# Mutating a minibinder against a Coat F domain-containing protein

The target was a Coat F domain-containing protein from Propionispora, possibly a single domain of it: MNVNLCTKKMETIIGSIQTQNEIEKLQSYGAIVSIMELFDDLAEVLAVSEDIYHQYKTSLLWHCQVLCGLEEAAGLDEASHVEAACEEIRKLKSVHCFNCN

The starting design was a 94-residue minibinder: MKKKKKKKKKKKFTKEELKKIPKIKGLLKEIEEKIEILIKLLDPEKAKSIKKMFERLQKSIERDIKNGEFDDALNLLERLHKLVTKVLEKAEKK

In silico complex, binder last:
């Protein structure tokens, strides 16, 4: 798997999560599923520790759910949630597992 | 020292975990039934998109069950169930 291609694909999907109504929110749920599948594959390839995997996955999922209107997050705009979600993916890419050898 | 990477698990689960599988399957069935009704109320293009989303969801839930990630599956399904219920109620009012 090409790690850079995978992370770029995830970031592209996240940036496309823009919902105006309830039908679009429901359609975007497939994007969340796709992002979670790609995140799982990436974490496996990078041999990320279980604690880091769950921490970043939980944060990534929360931001994606806010973008889809499934969670309410006062005080942050949509662009801030997109950037935060993409940052979680970048953090995962830069993490090293001390016990992966 | 333990490696913490994701591995395929054998299909042995605790009693508490086994109780979560029927809950996951029940939620998935309820969502499926609501989606089947909703699709009949939507234009063909939106109906196709929703079917595709649900097919991806089913595969993701199967993967979670195999890997013992039952709480992840429940979280996704509970949130989706609320959304589908809301969408269907709105569609049936029109």
């Amino acid at each position: 798997m090409n790690v850079n291609l995978c992370t770029k694909k995830m970031e592209t999907i996240i940036g496309s999560i823009q919902t105006q109504n309830e039908i679009e929110k429901l359609q975007s749920y497939g994007a969340i599923v796709s992002i979670m599948e790609l995140f799982d594959d990436l974490a496996e390839v990078l041999a990320v520790s279980e604690d880091i995997y769950h921490q970043y996955k939980t944060s990534l999922l929360w931001h994606c759910q806010v973008l889809c209107g499934l969670e309410e997050a006062a005080g942050l705009d949509e662009a801030s949630h997109v950037e935060a979600a993409c940052e979680e993916i970048r953090k995962l890419k830069s993490v090293h597992c001390f016990n992966c050898n | 020292m333990k490696k913490k990477k994701k591995k395929k698990k054998k299909k042995k689960f605790t009693k508490e975990e086994l109780k979560k599988i029927p809950k996951i399957k029940g939620l998935l069935k309820e969502i499926e039934e609501k989606i089947e009704i909703l699709i009949k109320l939507l234009d063909p293009e939106k109906a196709k998109s929703i079917k595709k989303m649900f097919e991806r969801l089913q595969k993701s839930i199967e993967r979670d069950i195999k890997n013992g990630e039952f709480d992840d599956a429940l979280n996704l399904l509970e949130r989706l169930h609320k959304l589908v219920t809301k969408v269907l109620e709105k569609a049936e009012k029109k």

The site was mostly helical. The target's I23, L26, Y29, G30 and V33 offered a largely nonpolar surface, with E22 at one end and the acidic E37, D40, D41 and E44 at the other. Its K57, T58, L61, Q65, L70 and E71 formed an adjoining flank. The binder faced this site chiefly with its second and third helices. All structures and changes in binding described here were computed rather than measured.

## 1. Candidate V87I

The binder's V87, in helix 3, packed against target E22. Predicted affinity under V87I improved on the starting design, and the mutation was kept. I87 additionally reached target I23 and L26, suggesting that its extra methyl group filled spare room on the nonpolar surface.

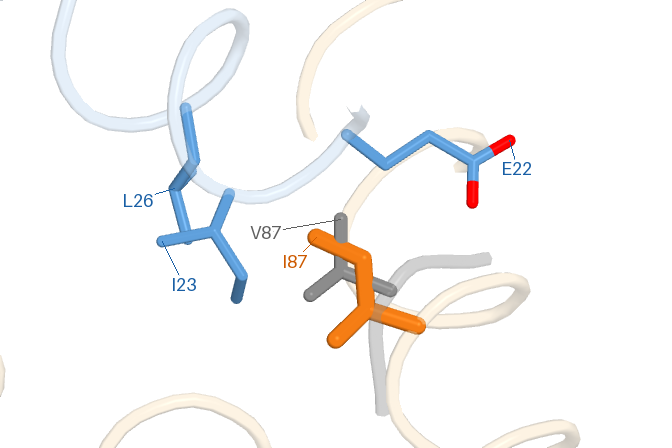
V87I beside target E22, I23 and L26, with the old side chain gray, the new one orange and target residues blue. Only one of the repeated predictions is pictured each time, with dashes for its possible hydrogen bonds; the description keeps to bonds found in a majority of the models.

## 2. Candidate R79I

In helix 3, binder R79 rested on target L70 and formed a salt bridge with E71. Modelled binding under R79I was impaired, and arginine stayed. I79 touched target Y29, Q65 and L70, but this packing apparently could not repay the lost charge pair.

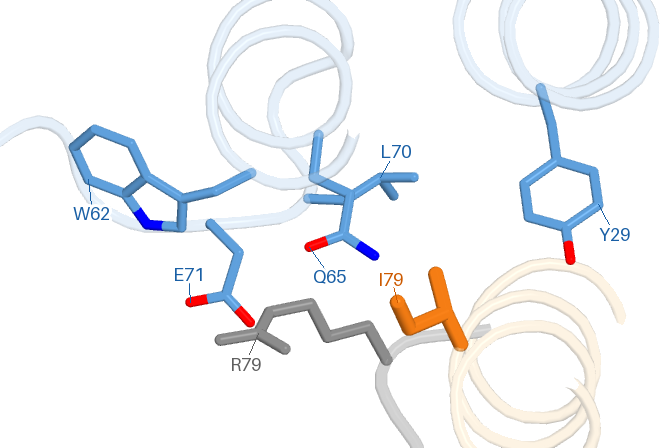
R79I with target Y29, Q65, L70 and E71.

## 3. Candidate M53V, D72M

Binder M53, in helix 2, lay against target L26 and Y29, while D72, in helix 3, touched T58 and L61 and hydrogen-bonded to T58. The variant's computed affinity came out ahead of the best design so far, and both mutations were carried forward. V53 sat against target Y29 and G30, and M72 against K57, T58 and L61. Methionine may suit that flank better than a partly buried carboxylate, although neither mutation was tested alone.

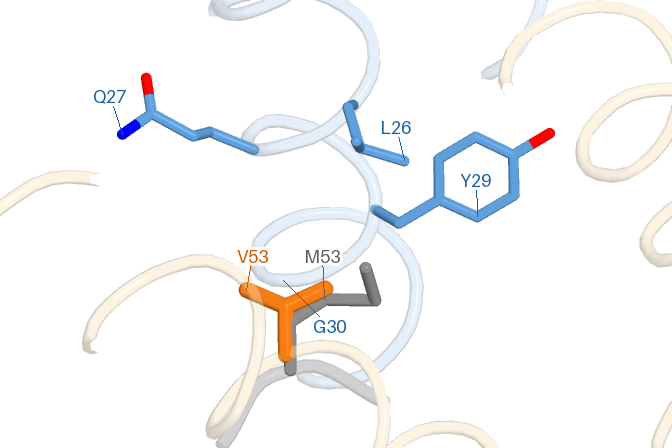
M53V with target L26, Q27, Y29 and G30.

## 4. Candidate K6N, L38F

The binder's loop residue K6 touched target V48, and L38, in helix 1, only grazed L26. The prediction was a decline in affinity, and the pair was dropped. N6 had no stable partner, whereas F38 settled against target L26. The lost loop contact or the bulkier ring could have been responsible.

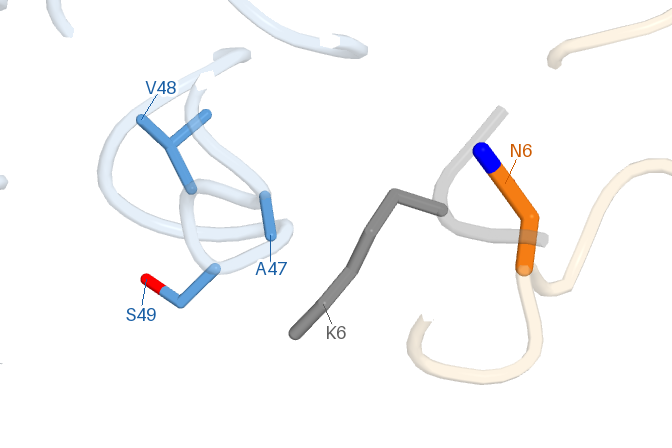
K6N near target A47, V48 and S49.

## 5. Candidate K2R, L83F

Binder K2, in a loop, had no lasting target contact, while L83, in helix 3, nestled against target E22, K25 and L26. Predicted binding was severely impaired, and neither mutation was retained. The complex could not be modelled with confidence, so no new contacts could be read. Crowding by F83 seemed the likelier cause, since K2R was a conservative change away from the interface.

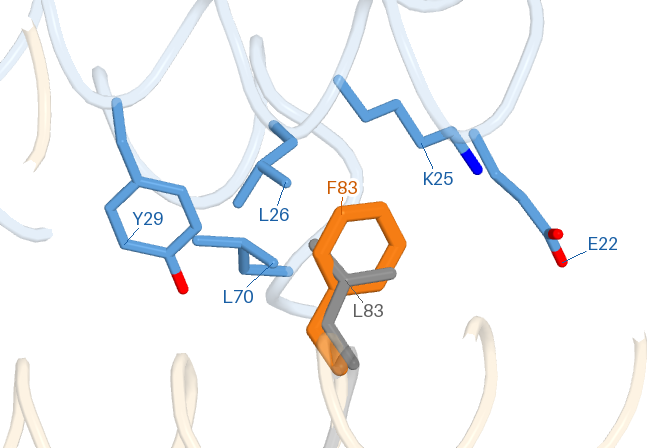
L83F among target E22, K25, L26, Y29 and L70.

## 6. Candidate E45K

Binder E45, in helix 2, made no steady contact with the target. The expected affinity of E45K came out about even with the best design so far, which remained unchanged. K45 also found no partner, probably explaining why reversing the charge mattered little.

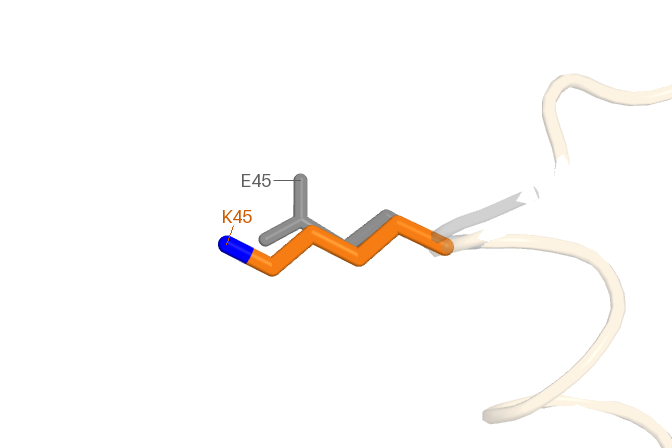
E45K, with no target residue close enough to be drawn.

## 7. Candidate R63F, D64T, L76E, L80S

In the binder's helix 2, R63 and D64 formed salt bridges with target D40 and K57, respectively. In helix 3, L76 and L80 both packed on target Y29, and L76 also met I32 and Q65. Computed affinity declined steeply, and the set was discarded. No reliable bound arrangement emerged. Removing charge pairs while making nonpolar contacts polar plausibly undermined the interface, but the blame could not be divided.

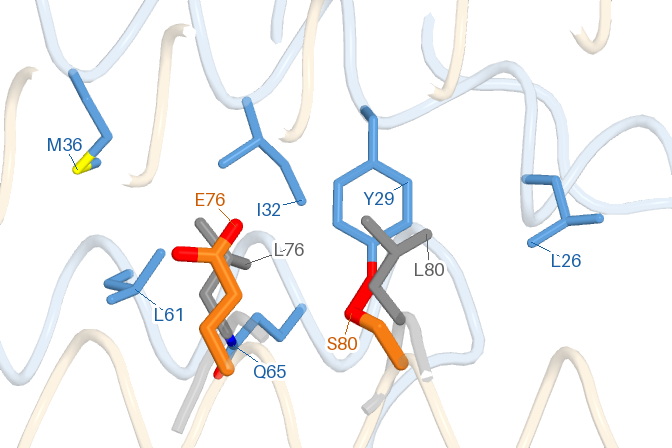
L76E and L80S near target L26, Y29, I32, M36, L61 and Q65.

## 8. Candidate D43P, S60Y, L76I, K90E

The binder's loop residue D43 had no steady partner, and S60, in helix 2, touched target V33. In helix 3, L76 contacted target Y29, I32 and Q65, and K90 only brushed E22. Modelled binding improved, and all four mutations were adopted.

Y60 stretched across target M36, E37 and D40 and hydrogen-bonded to D40 and K57. I76 packed on target Y29 and L61, while P43 and E90 made no lasting contact. Binder R63 also gained a salt bridge with target D41. Tyrosine, combining a broad ring with a hydroxyl suited to charged neighbors, was a plausible contributor, though its effect was not isolated.

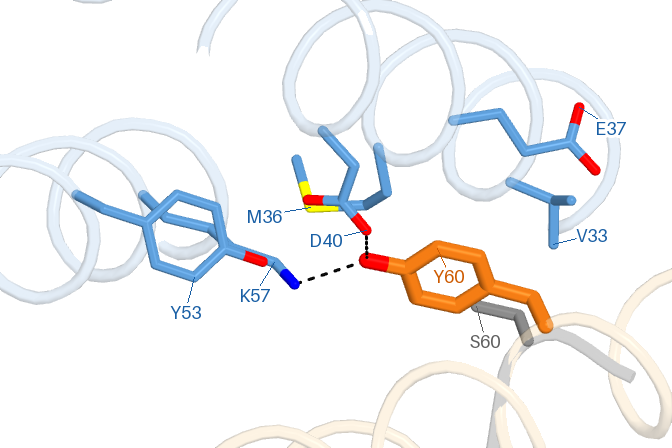
S60Y with target V33, M36, E37, D40 and K57.

## 9. Candidate L83Y

Binder L83 still lay against target E22, K25 and L26. The predicted affinity of L83Y fell far behind the best design so far, so leucine stayed. Y83 hydrogen-bonded to target E22 and reached L70, but binder I76 lost its packing on target Y29, and I87 lost I23. Together with the earlier L83F variant, this suggested that an aromatic ring here displaces its neighbors, at a cost that new hydrogen bonds cannot cover.

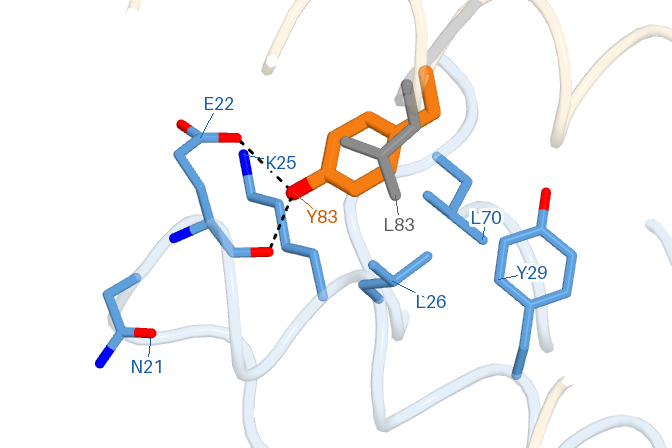
L83Y with target E22, K25, L26, Y29 and L70.

## 10. Candidate V53S, L57R

In helix 2, binder V53 touched target Y29 and G30, and L57 touched V33. The calculation indicated a large decline in affinity, and both mutations were rejected. S53 and R57 hydrogen-bonded to the target backbone at G30 and Y29, respectively, and R57 lay along Y29 and V33. Binder D64 lost its salt bridge with target K57. Burying polar groups on this nonpolar patch probably cost more than their hydrogen bonds returned.

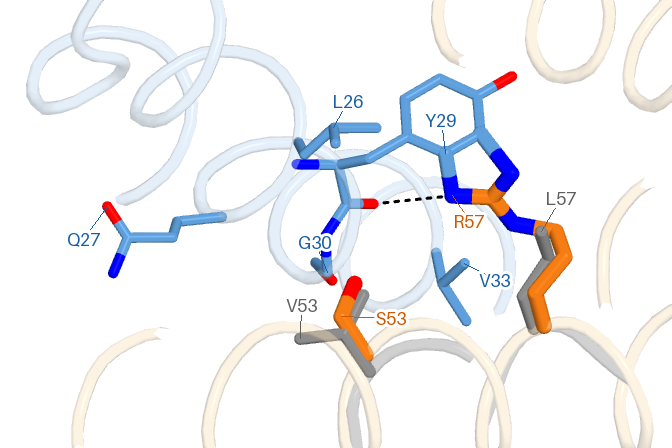
V53S and L57R facing target L26, Y29, G30 and V33.

## 11. Candidate L57R, D64E

Binder L57 packed on target V33, while D64 paired with target K57 close to the like-charged D40. Binding was predicted to be greatly impaired, and the pair was set aside. E64 kept the same charged neighbors, and R57 again lay on target Y29 and V33. Since both candidates containing L57R fared so poorly, a buried charge at binder position 57 was the simplest explanation.

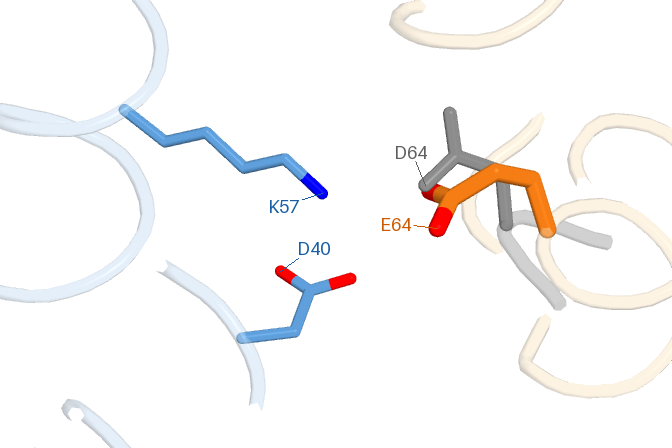
D64E with target D40 and K57.

## 12. Candidate R56K, L57F

In helix 2, binder R56 hydrogen-bonded to target S34 and the G30 backbone, packed on V33 and paired with E37. Its neighbor L57 touched target V33. This variant came out ahead in computed affinity and became the best design so far. K56 retained only the bond to target S34, while F57 covered Y29, G30 and V33. Glycine's lack of a side chain may have left room for a flat, nonpolar ring, although a contribution from R56K could not be excluded.

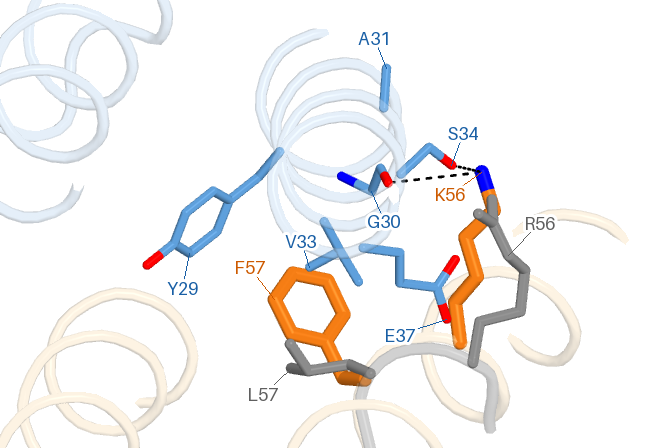
R56K and L57F with target Y29, G30, V33, S34 and E37.

## 13. Candidate K46S, I50V, F57L, E90D

Binder K46 skimmed target I23, I50 packed on L26, F57 spanned Y29, G30 and V33, and E90 sat near the like-charged E22. Predicted affinity declined, and none of the mutations was kept. S46 grazed target Q27, V50 and D90 kept their predecessors' partners, and L57 lacked the contact with G30. This fitted a preference for phenylalanine at binder position 57, without proving it.

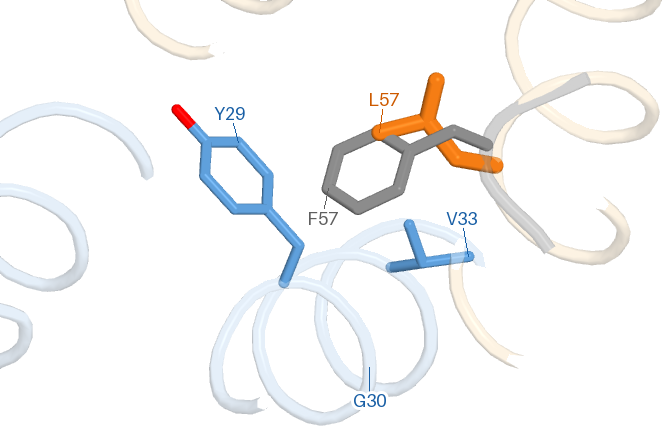
F57L over target Y29, G30 and V33.

## 14. Candidate K46V, S49R

In helix 2, binder K46 scarcely reached target I23, and S49 hydrogen-bonded to Q27. Modelled binding was essentially preserved, and the pair was not adopted. V46 packed on target I23, while R49 gave up the hydrogen bond and only brushed Q27. A gain and a loss may have cancelled, or both edge contacts may have mattered little.

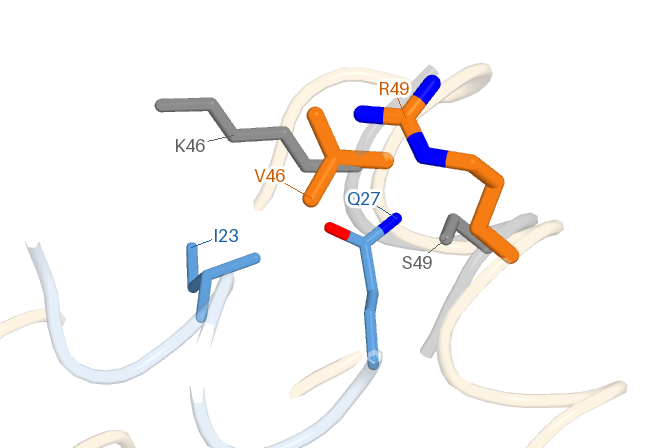
S49R and K46V beside target I23 and Q27.

## 15. Candidate I50V, K56R, N67V, M72I

Binder I50 touched target L26, K56 bonded to S34, N67 had no steady partner, and M72 lay across K57, T58 and L61. The variant's expected affinity was roughly level with the best design so far, which was retained. V50 still met target L26, R56 engaged G30 and V33, V67 remained free, and I72 shifted to H54 and K57. Unless opposing effects cancelled, these positions tolerated such swaps, pointing to F57 as the likelier source of the gain in candidate 12.

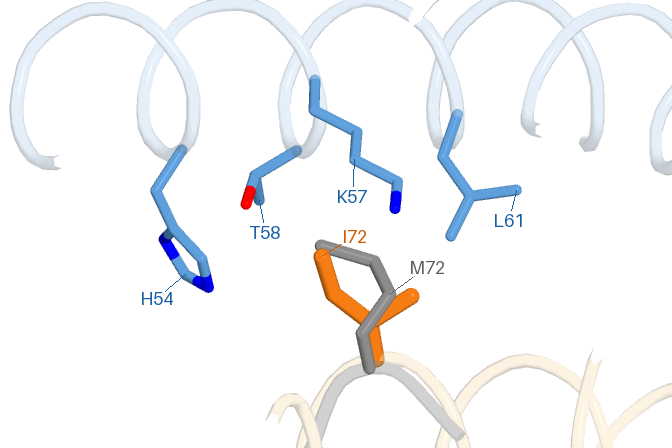
M72I with target H54, K57, T58 and L61.

## 16. Candidate K46N

Binder K46 made only glancing contact with target I23. K46N showed no real departure in predicted affinity and was not taken forward. N46 had no stable partner, consistent with a peripheral position that contributed little.

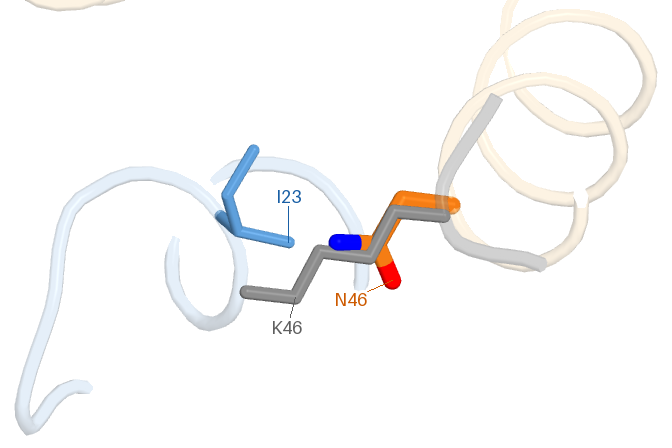
K46N near target I23.

## 17. Candidate Y60W, I76F

Binder Y60 packed on target V33, M36, E37 and D40 and hydrogen-bonded to D40 and K57. I76 touched target L61 and made a backbone hydrogen bond with Y29. Computed binding was severely impaired, and both mutations were discarded. W60 lost the packing on target E37 and D40 and the bond to K57, while F76 met Y29, I32 and L61. Binder F57 also lost target G30, suggesting that one or both larger side chains disturbed a close fit.

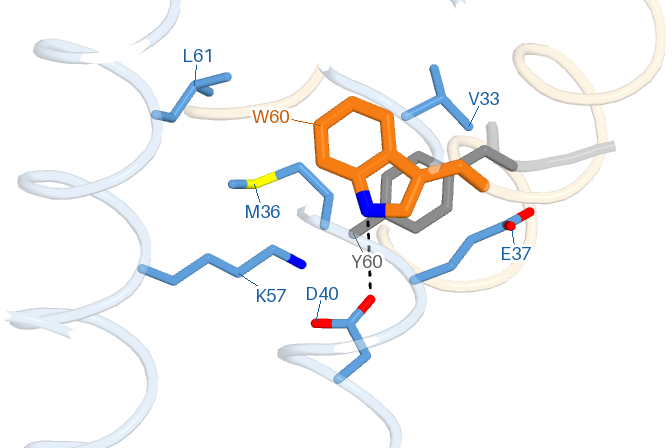
Y60W with target V33, M36, E37, D40, K57 and L61.

## What the predictions favor

The overall best design was candidate 12, with a confidently modelled interface and predicted binding far better than at the start. It carried D43P, M53V, R56K, L57F, S60Y, D72M, L76I, V87I and K90E.

Final sequence: MKKKKKKKKKKKFTKEELKKIPKIKGLLKEIEEKIEILIKLLPPEKAKSIKKVFEKFQKYIERDIKNGEFDMALNILERLHKLVTKILEEAEKK

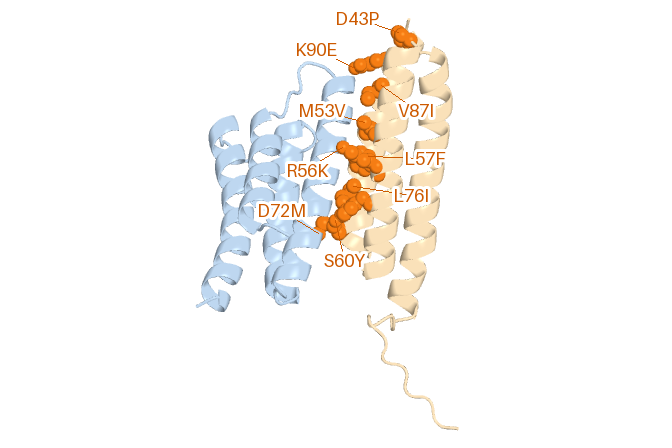
The final complex, with the target pale blue, the binder pale orange and side chains that differ from the start as orange spheres.

The predictions favored well-fitted nonpolar side chains over the target's I23, L26, Y29, G30 and V33. On the binder, that meant aliphatic residues at 50, 53, 76, 80 and 83, isoleucine at 87 and phenylalanine at 57. Methionine at 72 covered the target's T58 and L61. Around this core, the favored binder had Y60 bridging target D40 and K57, R63 facing the acidic cluster, D64 paired with K57 and R79 paired with E71. Of these choices, only those at 79, 83 and 87 were probed by single mutations, and binder positions 45 and 46 appeared permissive.

The features to avoid, by the same predictions, were polar or charged residues in the binder's core, especially arginine at 57, aromatic rings at 83, simultaneous enlargement at 60 and 76, and loss of the salt bridge at 79. Added contacts appeared useful only when they left the surrounding fit intact.